Biochemist: The nanobody covers a surface of helices, loops and a little strand on its target, the protein with UniProt accession Q9YBD5. Numbering runs sequentially along each chain, with no antibody scheme.

Target: MEGEGLLVRKIRSGVVIDHIPPGRAFTMLKALGLLPPRGYRWRIAVVINAESSKLGRKDILKIEGYKPRQRDLEVLGIIAPGATFNVIEDYKVVEKVKLKLPEESQGVLRCPNPTCITRKEREKAVSKMVLVSQDPPAYRCVYCGTTVMGDEIHDLISP

Starting nanobody: EVQLVESGGGVVQPGGSLRLSCAASGFWFSEHAMSWVRQAPGKGPEWVSSIYSSGGRTLYADSVKGRFTISRDNSKNTLYLQMNSLRPEDTALYYCAKDFYSWEKFSRSSQGTLVTVSS

A model of the two together, with the target as the first chain:
């Protein structure tokens, strides 16, 4: 193990997300609603462009005291599939999950097509985007067929 | 606090050109898609164009395709709209909005910039 060095001290409880592809840590914070100033309720450590034996380079997030919901795991899987999500209690990892692209997203990814029925308030239709490719990641709107791929998917995440 | 400041509007003749700018602050500009919206006097807001956070893809209303070009400079936190071949029906208050969909709620946080196209 490359002694990643304790660039940031260990946390007693919360979440550590490791093996984040470099450049995506702030995208994850934005999607969780944790960018400053709103993120000030939690103690957050962000490591940018660290050495990684698995990826070459990576980002790391440590969020003390944070308990993510299922929706948040979906969001994180969209942004950094393959990253390692660790739940920490009493300084120990009590749960470890490999993040993955969800097969479908309902209400989380909004369709970017302004004429889509899901963009019309009066229709009350909830967005539904389905995974159509893993590499590159791509999602298609079930209502209008609009397809979005790659990092552009991250712009579709509803706060 | 999100702040968006538009500039570059003015009075032009049909067929003329203008370039609008939107200076952004108070949020992570490079992490957000951006949109241009316009509102003619006495009318509701009309979506004009959007651009993804990377600047890699753009979307246009049918009424402006081929005439308007949206762009962004993430190093300057600035969004642009190049408007060519302007027509009288392009006369409106133009403003920028964060994300693909925030303009839908009539939540305008800026004054906009007025474009008047008259012969």
């Amino acid at each position: 193990m490359e002694g990643e060095g304790l660039l940031v001290r260990k946390i007693r409880s919360g979440v550590v997300i490791d093996h984040i592809p470099p450049g995506r840590a702030f995208t994850m914070l934005k999607a969780l609603g944790l960018l400053p100033p709103r993120g000030y309720r939690w103690r957050i450590a962000v490591v940018i462009n660290a050495e990684s034996s698995k990826l070459g380079r990576k980002d790391i997030l440590k969020i003390e005291g944070y308990k993510p919901r299922q929706r948040d795991l979906e969001v994180l899987g969209i942004i950094a599939p393959g990253a390692t999500f660790n739940v920490i209690e009493d300084y120990k990892v009590v749960e470890k999950v490999k993040l993955k692209l969800p097969e479908e997203s309902q209400g989380v990814l909004r369709c970017p097509n302004p004429t889509c029925i899901t963009r019309k308030e009066r229709e009350k239709a909830v967005s539904k985007m389905v995974l159509v490719s893993q590499d590159p990641p791509a999602y298609r709107c079930v209502y209008c067929g609009t397809t979005v791929m790659g990092d552009e998917i991250h712009d579709l995440i509803s706060p | 606090e999100v702040q968006l400041v538009e500039s570059g509007g003015g009075v032009v003749q049909p067929g003329g050109s203008l370039r609008l700018s939107c200076a952004a602050s108070g949020f992570w500009f490079s992490e957000h898609a951006m949109s241009w919206v316009r509102q003619a006097p006495g009318k509701g807001p009309e979506w004009v164009s959007s651009i993804y956070s990377s600047g890699g893809r753009t979307l246009y209303a049918d009424s402006v395709k081929g005439r308007f070009t949206i762009s962004r400079d993430n190093s300057k936190n600035t969004l642009y709209l190049q408007m060519n071949s302007l027509r009288p029906e392009d006369t409106a208050l133009y403003y920028c909005a964060k994300d693909f969909y925030s303009w839908e709620k009539f939540s305008r946080s800026s004054q906009g910039t007025l474009v008047t196209v008259s012969s």

Structural biologist: All structures and mutation effects here come from computation, not from experimental measurement.

Biochemist: What do H32Y and W103Q do to the starting nanobody?

Structural biologist: Predicted binding is stronger, and this becomes the working design. Binder Tyr32 lies against target Lys30, as histidine does, while residue 103 stays peripheral. Target Arg110 trades its salt bridge from binder Glu104 to Asp99. Neither mutation can be credited alone.

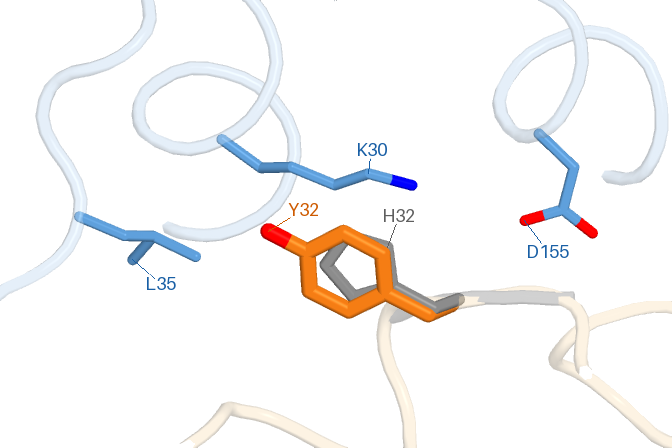
H32Y with target Lys30, Leu35 and Asp155, showing the old side chain in gray, the new in orange and target residues in blue. In every panel, a dashed line is a polar contact in that particular model; some don't hold up in repeat predictions, and the text doesn't count them.

Biochemist: What about adding A33Y, L59I and F100Q?

Structural biologist: That ranks far worse and is dropped. Beforehand, binder Ala33 meets target Asp155, Leu59 meets target Pro112, and Phe100 covers both plus target Leu156. The mutant cannot be placed reliably, so crowding at 33 and lost hydrophobic packing at 100 are only plausible explanations.

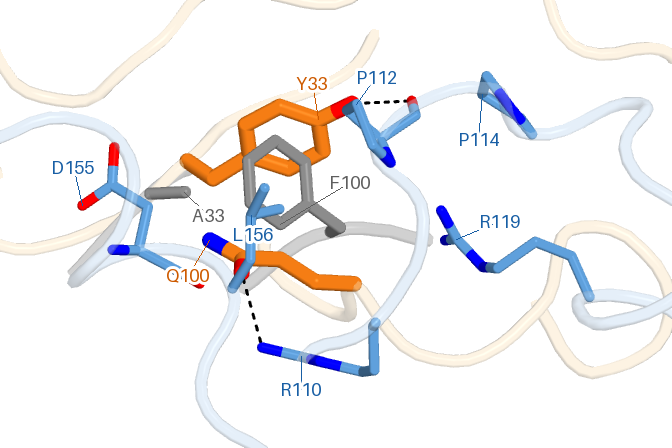
F100Q and A33Y with target Arg110, Pro112, Pro114, Arg119, Asp155 and Leu156.

Biochemist: And A33R, R57N and E104R?

Structural biologist: The calculation strongly disfavors them, so the working design stands. They enlarge binder Ala33, reverse the charge at 104 and remove the Arg57 side chain that pairs with target Glu152. Any of these could hurt, but no dependable binding geometry emerges.

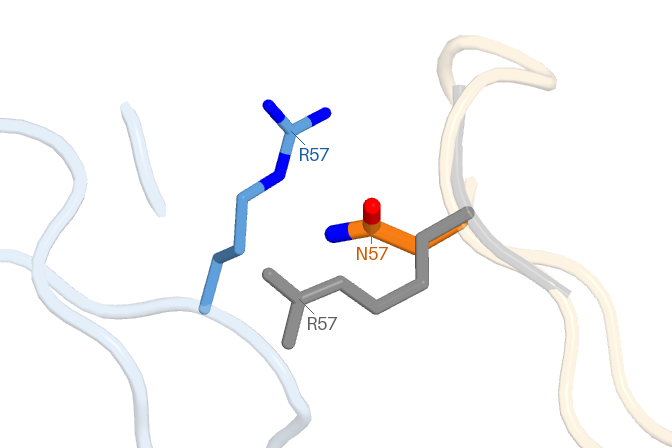
Binder mutation R57N with the target's own Arg57, the old binder overlaid on the new pose.

Biochemist: How do Q103W, F106L and S107D fare?

Structural biologist: They rank better and all carry forward. The restored binder Trp103 only grazes target Arg119, and 106 and 107 make no lasting contact before or after. The benefit may be indirect: binder Phe100 gains a backbone hydrogen bond to target Arg119, and binder Tyr101 rests on target Arg110, hydrogen bonding to its backbone.

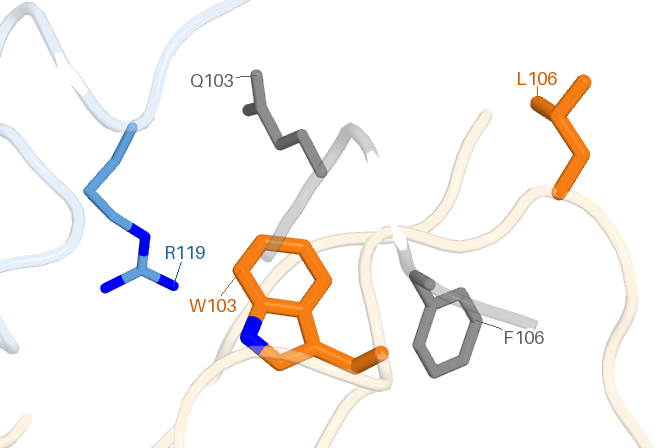
Q103W and F106L with target Arg119, the old binder overlaid on the new pose.

Biochemist: What does G55S do alone?

Structural biologist: Predicted binding is about the same, so it is not kept. Unlike glycine, binder Ser55 touches target Glu152 and hydrogen bonds to it. Losing the salt bridge between binder Glu104 and target Arg110 may offset that.

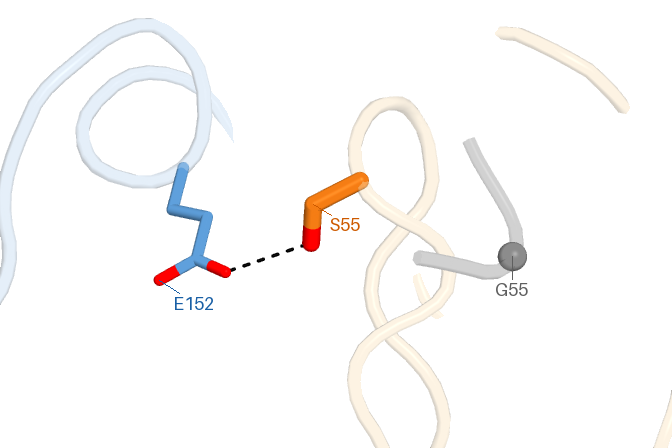
G55S with target Glu152, the old binder overlaid on the new pose.

Biochemist: And E31Q with E104R?

Structural biologist: Predicted binding is far weaker, and both are discarded. Binder Gln31 preserves glutamate's hydrogen bonds to target Thr27 and Lys30. At 104, however, salt bridges to target Arg110 and Arg119 give way to a positive charge beside Arg119. That reversal seems the likelier cause, despite a new salt bridge to target Glu121.

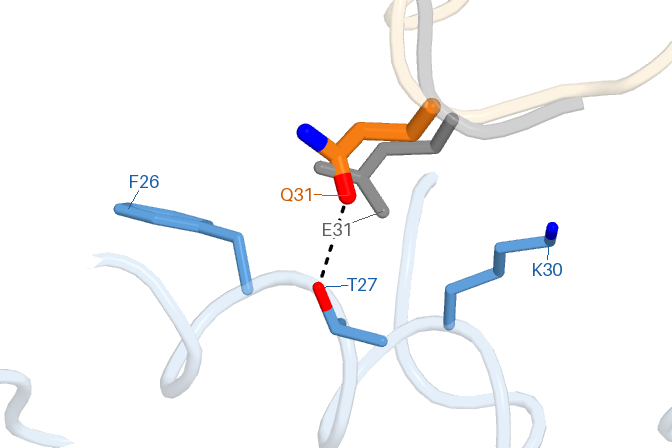
E31Q with target Phe26, Thr27 and Lys30.

Biochemist: Suppose G55S comes with L106H and R108W?

Structural biologist: The ranking hardly moves, and the working design stays. Binder Ser55 again hydrogen bonds to target Glu152, while neither the old nor the new side chains at 106 and 108 engage the target steadily.

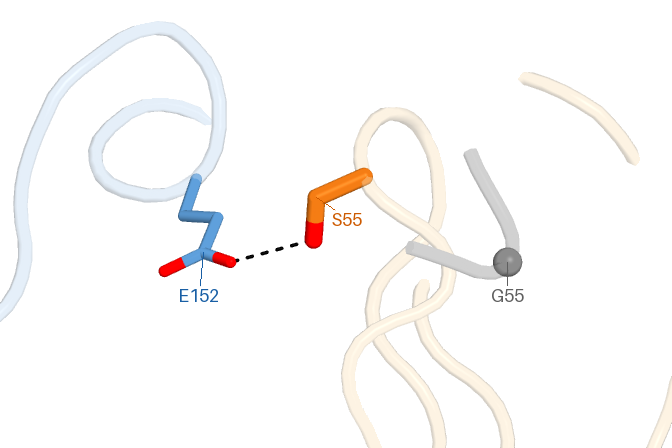
G55S beside target Glu152, with the old binder superimposed on the new pose.

Biochemist: What happens with K98A and L106H?

Structural biologist: The pair is disfavored and left out. Neither position holds the target in either form, yet binder Phe100 loses its packing against target Asp155, and binder Glu104 its bridge to target Arg110. Perhaps Lys98 supports the binder loop carrying them.

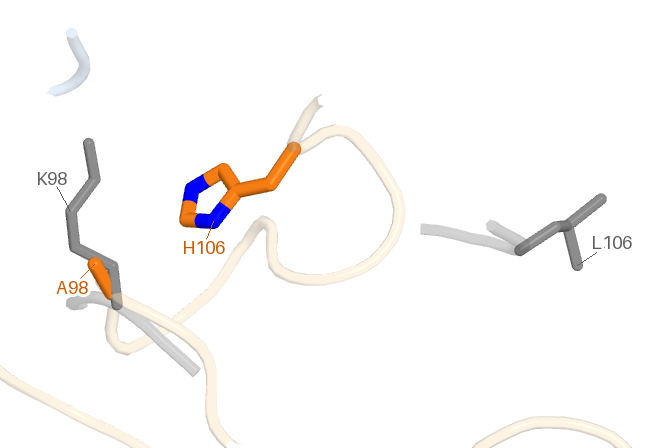
K98A and L106H, with no target residue near enough to draw.

Biochemist: How about G55S with L59M?

Structural biologist: This ranks better and becomes the working design. Binder Ser55 adds its hydrogen bond to target Glu152, while Met59, like leucine, only brushes target Pro112. Since G55S alone is neutral, methionine or the combination presumably matters, though the contacts do not show how.

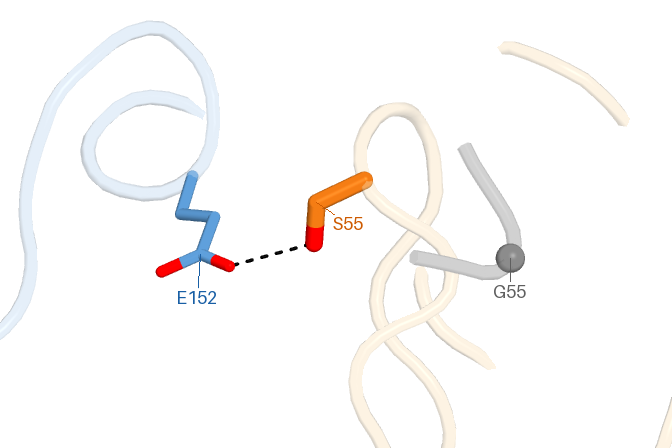
G55S and target Glu152, with the old binder laid over the new pose.

Biochemist: What does Y101Q do?

Structural biologist: It weakens predicted binding, so tyrosine stays. Binder Tyr101 lies against target Arg110, Arg119 and Leu156 and hydrogen bonds to the Arg110 backbone. Glutamine touches target Pro159 instead, and probably cannot replace the ring's broad packing surface.

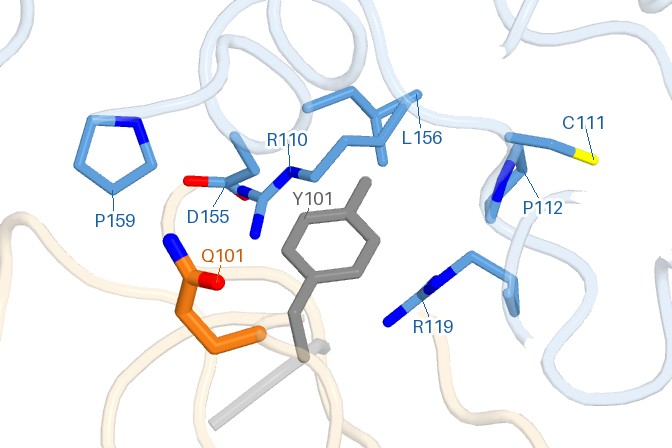
Y101Q with target Arg110, Cys111, Pro112, Arg119, Asp155, Leu156 and Pro159.

Biochemist: And F27Y with L106H?

Structural biologist: The calculation is essentially indifferent, and neither is adopted. Both binder positions lack persistent target contacts before and after.

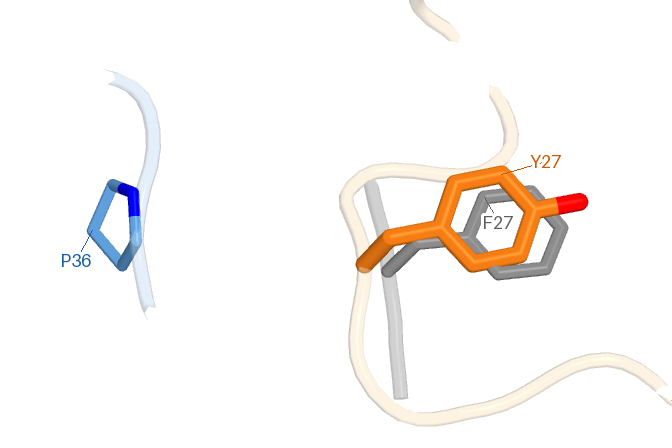
F27Y with target Pro36.

Biochemist: What if S55G and M59L accompany L106H?

Structural biologist: That ranks slightly worse, so the working design holds. Binder Gly55 gives up the hydrogen bond to target Glu152, residue 59 still skims target Pro112, and 106 remains unengaged. This fits a modest benefit from Ser55 and Met59 together.

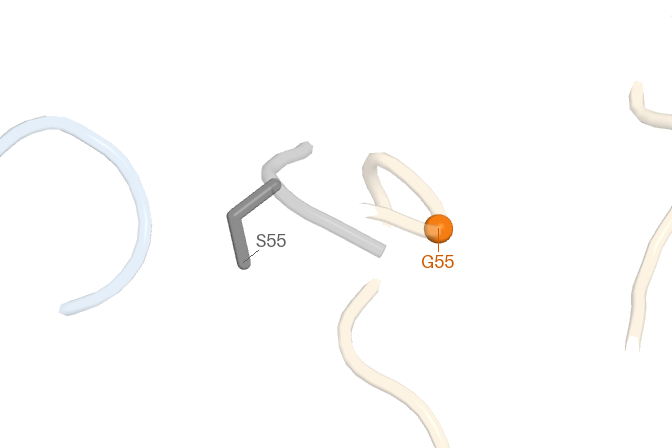
S55G, the old binder overlaid on the new pose, with no target residue near enough to draw.

Biochemist: How do E31K and F100K compare?

Structural biologist: They rank far worse and are set aside. Binder Lys31 keeps the backbone hydrogen bond to target Lys30 but loses the bond to Thr27. Binder Lys100 keeps its backbone bond to target Arg119 but loses the packing on Pro112, Asp155 and Leu156. Both put positive charge near basic target residues, which may add to the cost, but their effects cannot be separated.

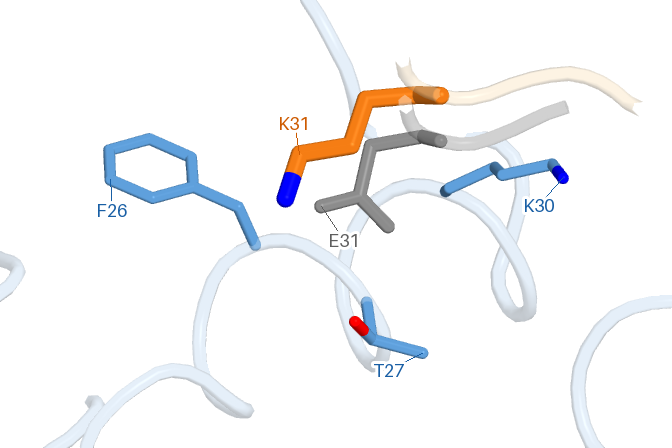
E31K with target Phe26, Thr27 and Lys30.

Biochemist: And K98R, L106H and R108K?

Structural biologist: Predicted binding is weaker, and none is retained. These positions have no stable target contact either way, but binder Phe100 slips off target Pro112 and Asp155. Because L106H also appears in neutral designs, suspicion falls on 98 or 108.

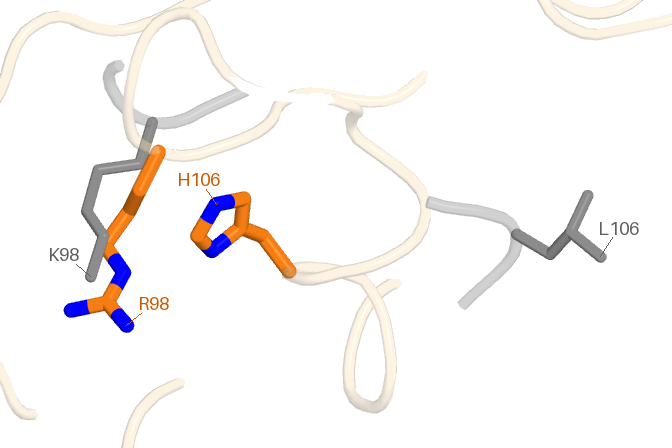
K98R and L106H, with no target residue close enough to show.

Biochemist: Which design is best overall?

Structural biologist: The one carrying H32Y, G55S, L59M, F106L and S107D. It ranks far better than the start, and its interface is predicted with confidence.

Final nanobody: EVQLVESGGGVVQPGGSLRLSCAASGFWFSEYAMSWVRQAPGKGPEWVSSIYSSSGRTMYADSVKGRFTISRDNSKNTLYLQMNSLRPEDTALYYCAKDFYSWEKLDRSSQGTLVTVSS

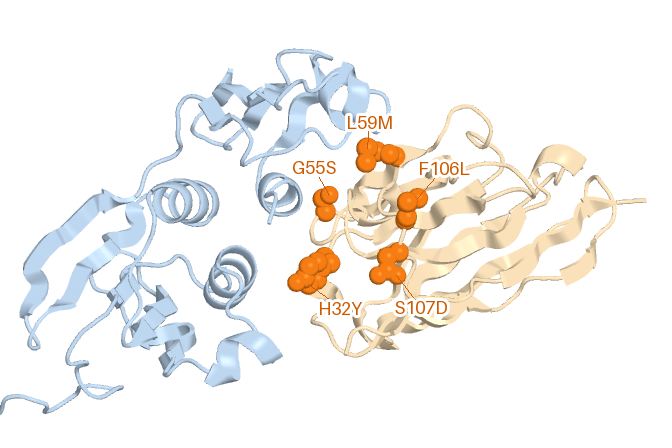
The final complex, with the target pale blue, the binder pale orange and side chains that differ from the start as orange spheres.

Biochemist: So what does this target want from a binder?

Structural biologist: The predictions favor aromatic packing bordered by complementary charges. Binder Phe100 and Tyr101 together cover target Arg110, Pro112 and Leu156, with only Tyr101 tested alone. An acidic residue at binder 104 suits target Arg110 and Arg119. Around target Glu152 and Asp155, the favored binder offers small Ala33, aromatic Tyr52, hydrogen bonding Ser53 and Ser55, and basic Arg57, although Ser55 comes with a gain only alongside Met59. Binder Trp28, Glu31 and Tyr32 supply rings and hydrogen bonds to the patch around target Phe26, Thr27 and Lys30.

The predictions disfavor designs with polar replacements for the rings at binder 100 or 101, positive charge at 31 or 104, bulk at 33, or a substitute for Lys98, even though it makes no steady target contact. Most of those warnings rest on combined mutations, so the blame for any one position remains an inference.